# Antibody substitutions at a charged helical surface of a Nitrincola cytochrome

A helical surface that mixes arginines, acidic side chains and glycines poses a problem of both charge and shape: a binder must accommodate closely spaced opposite charges while covering stretches with almost no side chain to grip. The target here, a putative cytochrome c′ from Nitrincola, presented such a site to an antibody Fv. All structures were predicted, and all changes in binding were calculated from them rather than measured.

Target sequence: MKKVALTCLTASLLFGSGMALADAAASVEYRQSVFKVVKWHMDSLGAMARGDVEFNADAAVHHARQVNAMSYMAQEGFGEGTLGGDAKPEIWSNWDQFAGGMERFQEVSGALVVAAEEGSLQALRPAVGQMGQTCRTCHDNFRN

Starting design: VH: EVQLVESGGGLVQPGGSLRLSCAASGYTFTRYDIHWVRQAPGKGLEWIGGIDTLSGLTIFSPKFKGRFTISADTSKNTAYLQMNSLRAEDTAVYYCARDGDGSAFGYWGQGTLVTVSS VL: DIQMTQSPSSLSASVGDRVTITCRASSSVTNLPVHWYQQKPGKAPKLLIYSTDELQSGVPSRFSGSRSGTDFTLTISSLQPEDFATYYCQQDYNKPTFGQGTKVEIK

In silico complex, binder last:
């Protein structure tokens, strides 16, 4: 949302309020979308790990790399003043812990890529488990 | 190699407080979580809580939330269990364990005994 | 919270016997991680099996794990004298919980 696009409107108060609401809603939609992409790829890795689908080494690497890429994008959607959706206010009051949790997400998803690159289900399964635990710990602290 | 060493156990009166330490060595401390597990005499294992050593985020069994807190000092490679308002039923051997070895507790300390008695 | 109900609470068996220990989860979560630990008297627990059926390094192949629905099983295919111990299952979905333990006594 560009400042220039809205400068054709009147009243800075109404403009500011409308822009703040639009920014928060856009940020909520952005981070929800990032986590939906994560869920899509993690569901595929989980299905292989459980034996619900046949293990495919190249597919596992592809999915792990997408999760890792998303892990570097997620924090951007939690800018100040973007409370909404299932997010707890503790994200912003405990920002250093939240950011540390995002760094852990990046580390664990990076290790998931390394495990997938080993090319065996035996290497993949514990890494998928660790990724799941990482997600649930963050959700317990920061999501309703 | 990887070692976890608990310390700080001992005799304490009901209502008292005690802080346990878990000194870690042989690995990069911030890459693995630390959890606390206890075992009352003749009883099974009971999970207390854990800490993400990178973020400082904690999780607790509902039984212990509010009475016990967990912290870590990355400059000392040490996690702590602060126990408050202790009761006789808190008498146990207290273990720390490293989590992050395939989501399992792959390494354990030898434990430290806490006795809560008048 | 997911509870793990472990059975039996104790058993006695002879060297060479096949021993089976079961944990039942209180929830049907489809990707529930379950781990198995061995504990000898006066010692810390030792990881045997992680992620339901993965054998920890250095653990003898007579130990195995499996799952059927909400039932998780530790099997010792041929019991040895050094297998005298208490065994615990542990689920690791969000907040770990342990089964009550199974004491295995060698006759």
């Amino acid at each position: 949302m560009k400042k220039v696009a809205l400068t054709c409107l009147t009243a800075s108060l109404l403009f500011g309020s409308g822009m703040a609401l639009a920014d928060a809603a856009a940020s909520v939609e952005y981070r929800q979308s990032v986590f939906k992409v994560v869920k899509w790829h993690m569901d595929s890795l989980g299905a292989m790990a459980r034996g619900d689908v046949e293990f495919n080494a190249d597919a596992a690497v592809h999915h792990a790399r997408q999760v890792n890429a998303m892990s570097y994008m997620a924090q951007e959607g939690f800018g100040e003043g973007t409370l909404g959706g299932d997010a707890k206010p503790e994200i912003w009051s405990n920002w250093d812990q939240f950011a540390g949790g995002m760094e852990r997400f990046q580390e664990v998803s990076g290790a998931l890529v390394v495990a997938a690159e080993e090319g065996s289900l035996q290497a993949l399964r514990p890494a998928v488990g660790q990724m799941g635990q990482t997600c649930r710990t963050c959700h317990d602290n920061f999501r309703n | 190699e990887v070692q976890l060493v608990e310390s700080g156990g001992g005799l304490v009166q009901p209502g008292g407080s005690l802080r346990l330490s878990c000194a870690a060595s042989g690995y990069t401390f911030t890459r693995y979580d630390i959890h606390w597990v206890r075992q009352a005499p003749g009883k099974g294992l009971e999970w207390i809580g854990g800490i993400d050593t990178l973020s400082g985020l904690t999780i607790f069994s509902p039984k212990f939330k509010g009475r016990f807190t967990i912290s870590a000092d990355t400059s000392k490679n040490t996690a702590y269990l602060q126990m408050n308002s202790l009761r006789a039923e808190d008498t146990a051997v207290y273990y720390c364990a490293r989590d992050g070895d395939g989501s399992a507790f792959g390494y354990w300390g030898q434990g430290t005994l806490v006795t809560v008695s008048s | 919270d997911i509870q793990m109900t472990q059975s039996p609470s104790s058993l006695s068996a002879s060297v060479g016997d096949r021993v089976t220990i079961t944990c039942r989860a209180s929830s049907s979560v489809t990707n529930l991680p379950v781990h198995w630990y061995q504990q000898k008297p006066g010692k810390a627990p030792k990881l045997l099996i992680y992620s339901t059926d993965e054998l920890q390094s250095g653990v003898p192949s007579r130990f195995s794990g499996s799952r059927s629905g909400t039932d998780f099983t530790l099997t010792i295919s041929s019991l040895q004298p050094e297998d005298f111990a208490t065994y615990y299952c542990q689920q690791d979905y969000n907040k770990p919980t342990f089964g009550q333990g199974t004491k295995v006594e060698i006759k």

Numbering is sequential along each chain. Antibody residues are marked VH or VL, and unmarked residues belong to the target. Initially, VH Asp33 and VH Asp52 formed salt bridges with Arg104, VL Asp53 and VL Glu54 with Arg125, and VL Lys95 with Asp140, while VH Leu57 lay against Gln97, Asn141 and Phe142. Each variant was made from, and compared with, the current lead.

## VH D52Q

D52Q was favored by the calculation and became the current lead. Glutamine at this CDR-H2 position still lay against Arg104 but gave up the salt bridge. VH Thr30 lost its backbone hydrogen bond to Arg104, and VH Arg31 gained a salt bridge with Glu107. With VH Asp33 already paired to Arg104, a second carboxylate may have been unnecessary.

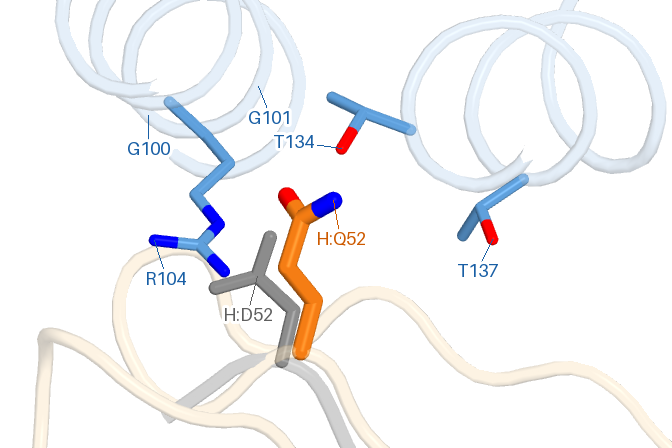
VH D52Q near Arg104, Thr134 and Thr137, with the old side chain gray, the new one orange and target residues blue. In every panel, a dashed line is a polar contact in that particular model; only those that persist from model to model count as bonds in the text.

## VH R31K

R31K ranked about the same and was not kept. Lysine in CDR-H1 preserved the backbone hydrogen bond to Arg104 and the salt bridge with Glu107, so arginine's additional packing against Glu107 apparently mattered little.

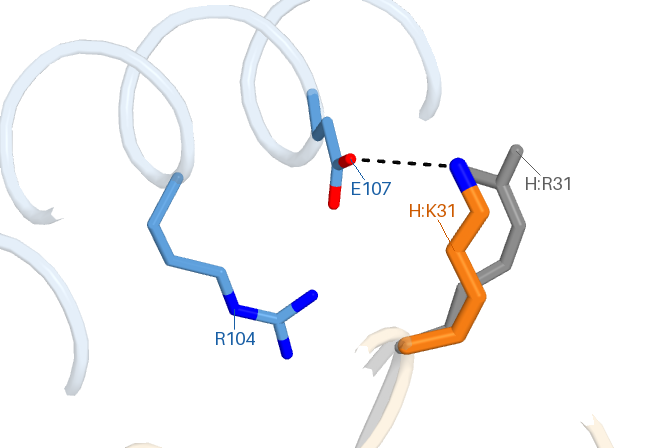
VH R31K beside Arg104 and Glu107.

## VH L54R

L54R came out behind in the prediction. Arginine retained leucine's contacts with Glu103 and Arg104 and added a salt bridge with Glu107. The cost of placing a positive charge against Arg104 may have outweighed the new pair.

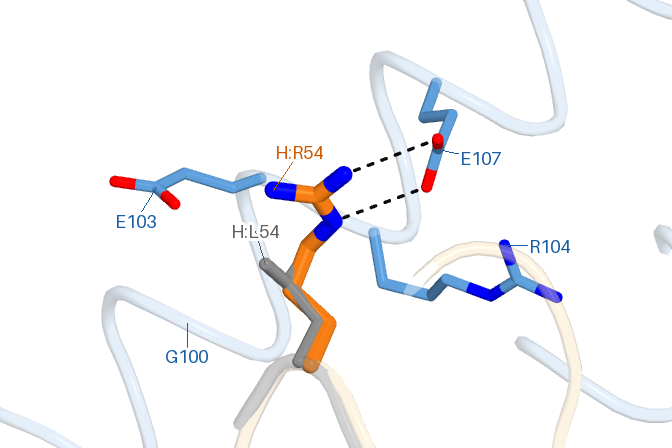
VH L54R with Glu103, Arg104 and Glu107.

## VH S55G

S55G was strongly disfavored by the calculation. Serine had rested against Gly100, whereas glycine only grazed Gln97 and Gly100, although VL Thr30 gained contact with Arg50. Removing the side chain probably loosened the fit and may have made CDR-H2 more flexible.

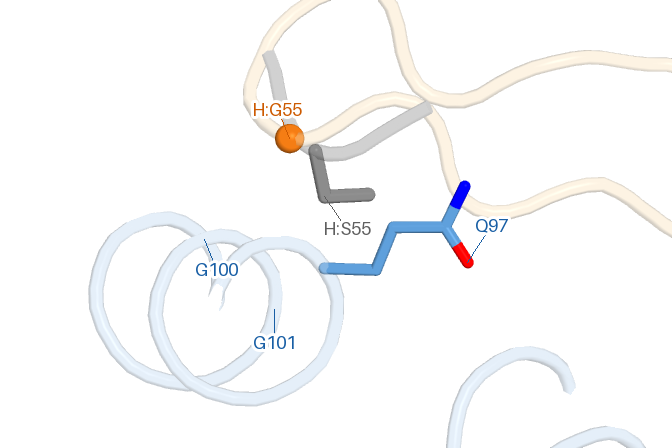
VH S55G facing Gln97, Gly100 and Gly101.

## VL N31H, Y93V and K95P

Together, N31H, Y93V and K95P ranked worse. VL His31 scarcely reached Arg50, VL Val93 touched Arg136 without the former backbone hydrogen bond, and VL Pro95 lost the salt bridge with Asp140. VH Ser103 gained a hydrogen bond to the Gly129 backbone, but VH Arg31 lost its pairing with Glu107. The polar losses plausibly added up, though no substitution was isolated.

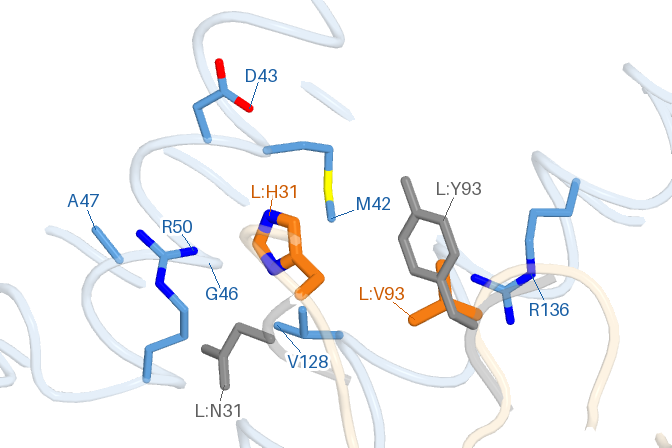
VL N31H and Y93V with Asp43, Arg50 and Arg136.

## VH Q52H and S103L with VL Y93D

The variant carrying Q52H, S103L and Y93D was far less likely to bind, by the model. The replaced residues had contacted Arg104, Gln130 and Arg136, respectively. The complex could not be placed reliably, so new contacts offered no explanation.

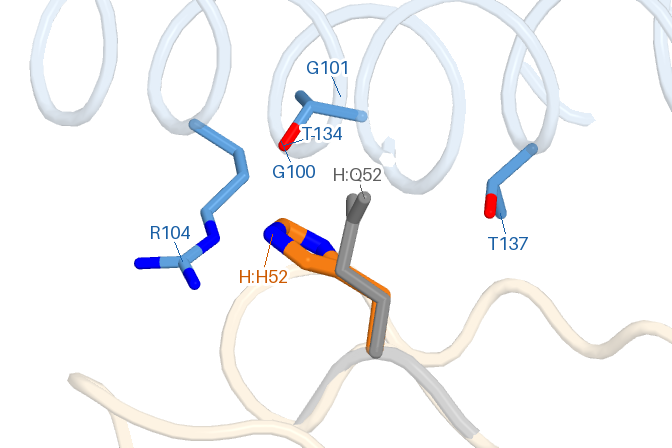
VH Q52H, overlaid on the earlier pose, near Arg104, Thr134 and Thr137.

## VL N94G

N94G came out ahead in the prediction and was carried forward. Asparagine in CDR-L3 had leaned against Arg136, whereas glycine formed a backbone hydrogen bond with it. Glycine's conformational freedom may have let the main chain turn toward the arginine.

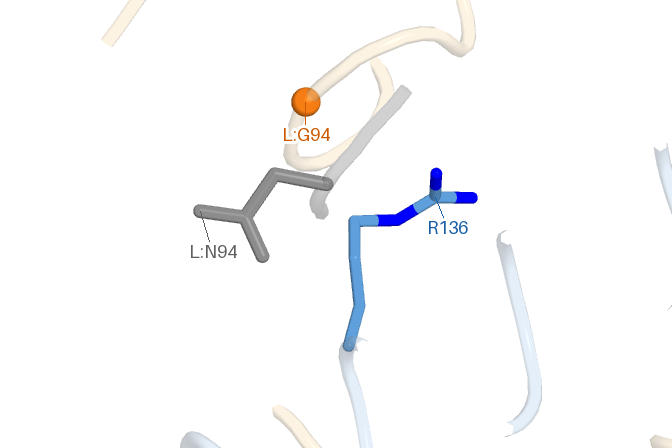
VL N94G beside Arg136.

## VH S55T

S55T was expected to be a much weaker binder. Threonine kept the Gly100 contact and added a backbone hydrogen bond to Gln97, but VH Leu54 lost contact with Glu103. Branching close to the backbone may have disturbed the loop's fit against the helix.

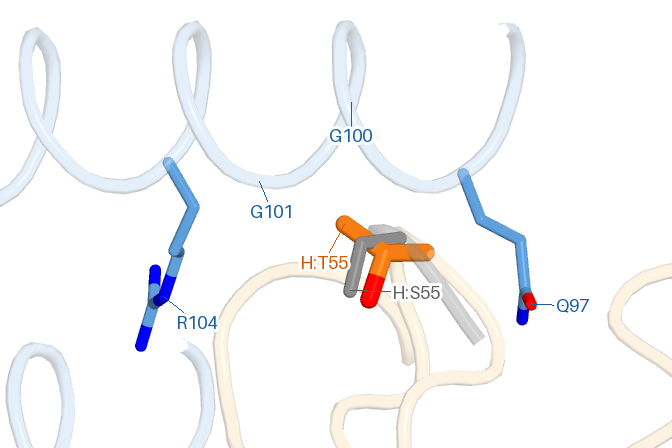
VH S55T with Gln97, Gly100 and Arg104.

## VH R31F with VL N31R and D53T

The combination of R31F, N31R and D53T ranked far worse. VH Phe31 kept the backbone bond to Arg104 and touched Glu107. VL Arg31 reached Asp43 for a salt bridge, but lost asparagine's hydrogen bond to the Arg50 backbone and brought like charge near that residue. VL Thr53 gave up the Arg125 salt bridge. Either electrostatic penalty could have contributed.

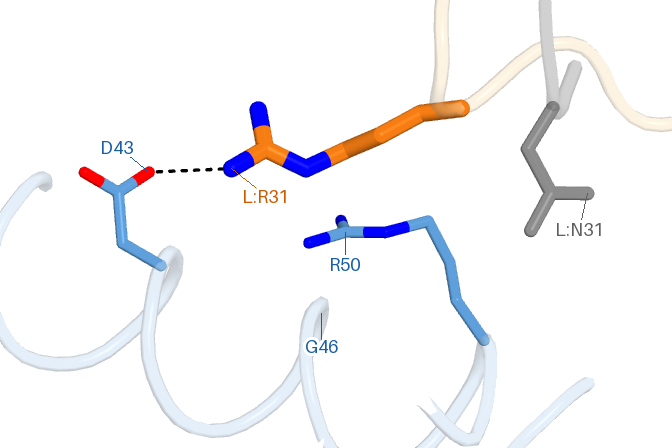
VL N31R near Asp43 and Arg50, with the old binder overlaid on the new pose.

## VL S51Y, D53G and K95Y

S51Y, D53G and K95Y left the prediction essentially unchanged and were not retained. VL Gly53 lost the Arg125 salt bridge, while VL Tyr51 settled against that arginine, which serine had only brushed. VL Tyr95 replaced the Asp140 salt bridge with a hydrogen bond and packing. The added surface contact may have offset the lost ion pairs.

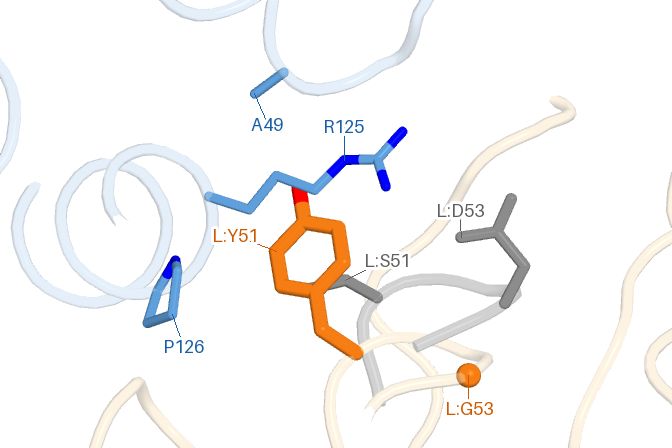
VL S51Y and D53G near Arg125 and Pro126.

## VH D99L

D99L ranked level with the current lead, which stayed in place. Aspartate in CDR-H3 had only skimmed Gln130 and Gln133. Leucine rested against Gln133, while VH Ile59 met Thr137 and VL Ser51 met Arg125, yet these extra contacts brought no predicted benefit.

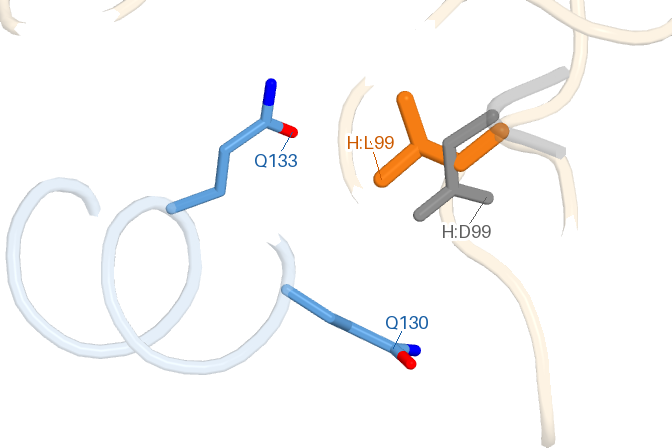
VH D99L beside Gln130 and Gln133.

## VH R31E and S103L with VL N31W

The calculation disfavored R31E, S103L and N31W together. VH Leu103 extended its contact from Gly129 to Pro126 and Gln130, and VL Trp31 spread over Ala49, Arg50, Arg125 and Gly129 but lost the hydrogen bond to Arg50. VH Glu31 lost the backbone bond to Arg104 and approached the like-charged Glu107, while VL Tyr93 lost its bond to Arg136. Broader packing apparently failed to repay these polar costs.

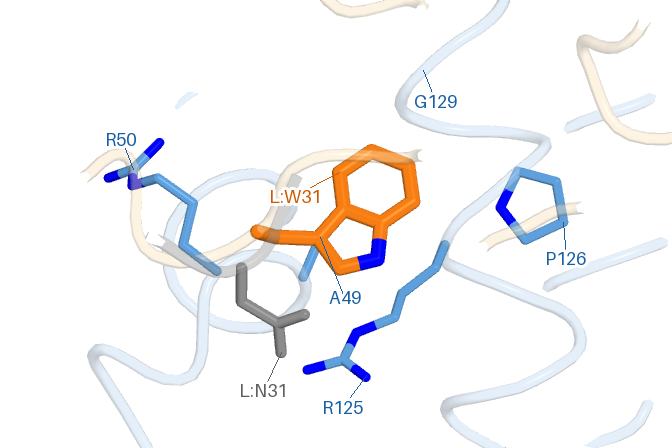
VL N31W near Ala49, Arg50 and Arg125, with the old binder overlaid on the new pose.

## VH S55K with VL L32I and S51V

The variant with S55K, L32I and S51V was expected to be a stronger binder and became the current lead. VH Lys55 kept the Gly100 contact, and VL Ile32, like leucine, made no lasting target contact. VL Val51 fitted against Arg125 and Pro126 and gained a backbone hydrogen bond to Arg125.

Elsewhere, VH Leu57 and VH Ile59 reached Thr137 and VH Ser103 reached Gln130, while VH Leu54 left Arg104 and VH Leu57 left Gln97. The gain could not be assigned to one substitution.

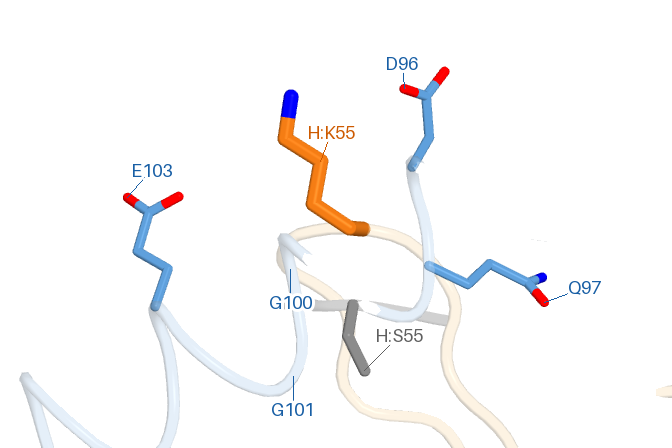
VH S55K with Asp96, Gly100 and Glu103.

## VH K55Q

K55Q ranked worse. Glutamine touched Arg104 as well as Gly100, but VH Arg31 lost its backbone bond to Arg104, VH Leu54 left Glu103 and VH Ser103 left Gln130. Lysine's charge may have suited the nearby Asp96 and Glu103, although no salt bridge was seen.

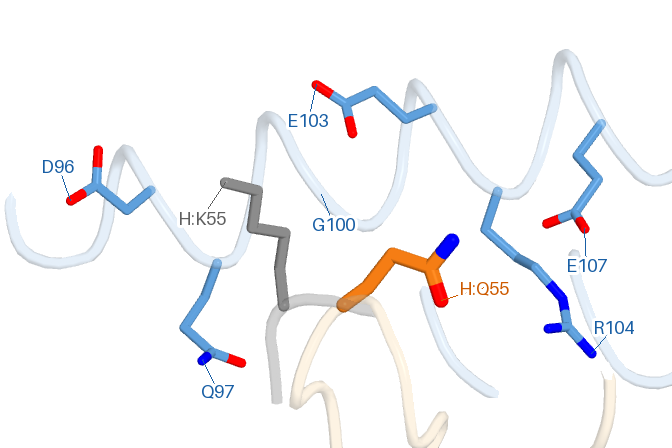
VH K55Q with Asp96, Gly100, Glu103 and Arg104.

## VH D33N and S103D with VL D53E

D33N, S103D and D53E came out far behind in the prediction, with no dependable binding geometry. Previously, VH Asp33 had paired with Arg104, VL Asp53 had paired with Arg125, and VH Ser103 had contacted Gly129, Gln130 and Gln133. Neutralizing the partner of Arg104 and pressing a carboxylate against the helix were both possible causes.

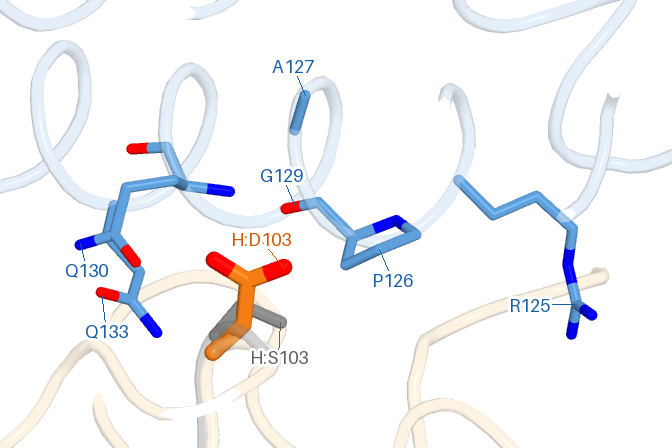
VH S103D, overlaid on the earlier pose, near Gly129, Gln130 and Gln133.

## VH L57T

By the model, L57T alone made binding far less likely, and the pose became uncertain. Leucine had covered Thr137, Asn141 and Phe142. The shorter, more polar threonine probably could not fill this partly hydrophobic patch.

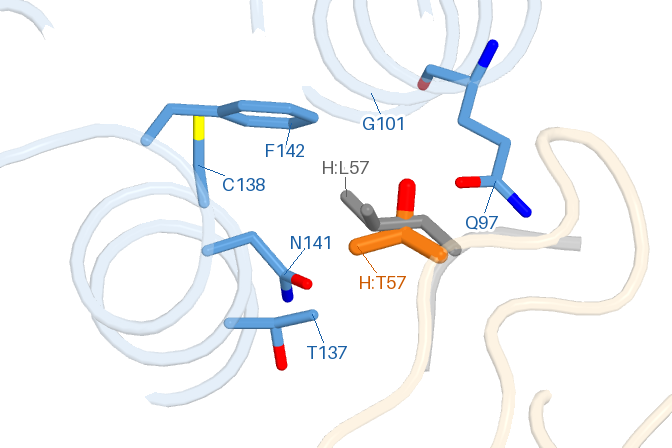
VH L57T, overlaid on the earlier pose, near Thr137, Asn141 and Phe142.

## VH D33G and I59T with VL D92E

D33G, I59T and D92E were heavily disfavored by the calculation, which found no reliable complex. VH Asp33 had paired with Arg104, VH Ile59 had covered Arg136, Thr137 and Asp140, and VL Asp92 had bonded to Gln133 and Arg136. Disturbing any of these could have contributed.

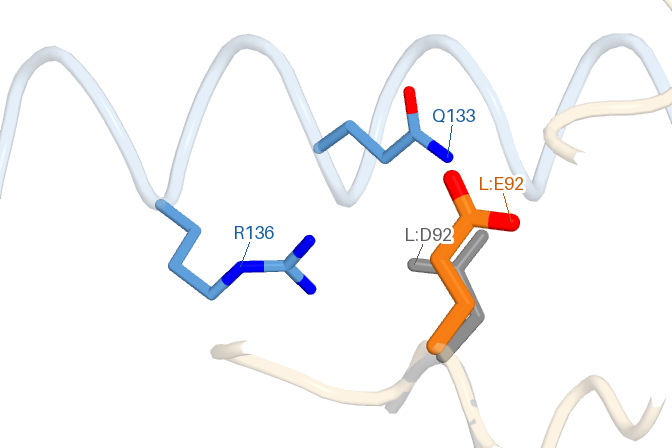
VL D92E, overlaid on the earlier pose, beside Gln133 and Arg136.

## The final design and the preferences of the site

The best design carried VH D52Q and S55K with VL L32I, S51V and N94G. It ranked far better than the start, and its interface was predicted with confidence.

Final design: VH: EVQLVESGGGLVQPGGSLRLSCAASGYTFTRYDIHWVRQAPGKGLEWIGGIQTLKGLTIFSPKFKGRFTISADTSKNTAYLQMNSLRAEDTAVYYCARDGDGSAFGYWGQGTLVTVSS VL: DIQMTQSPSSLSASVGDRVTITCRASSSVTNIPVHWYQQKPGKAPKLLIYVTDELQSGVPSRFSGSRSGTDFTLTISSLQPEDFATYYCQQDYGKPTFGQGTKVEIK

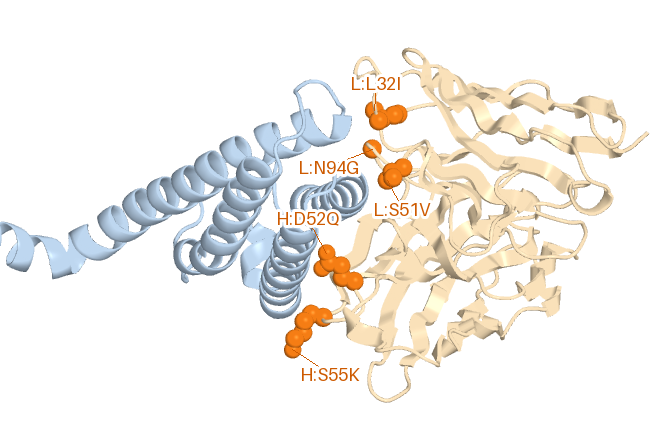
The final complex, with the target pale blue, the binder pale orange and side chains that differ from the start as orange spheres.

The predictions favored a closely fitted CDR-H2: leucine at VH 57 against Thr137, Asn141 and Phe142, leucine over arginine at VH 54, and neutral glutamine over aspartate at VH 52. At VH 55, facing Gly100, serine or lysine was accommodated, whereas glycine and threonine fell far behind serine, and glutamine behind lysine. Glycine was preferred at VL 94, where the backbone engaged Arg136, and valine at VL 51 belonged to a favored combination.

The favored design also met the target's arginines with carboxylates: VH Asp33 for Arg104, VL Asp53 and VL Glu54 for Arg125, and VL Asp92 for Arg136. None was tested alone, and VL Asp53 was dispensable in one combination. Overall, the predictions favored keeping the hydrophobic contact at VH 57 and the backbone hydrogen bonds to Arg104 and Arg136, while avoiding like charges beside Arg50, Arg104 or Glu107 and bulk gained at the expense of hydrogen bonds.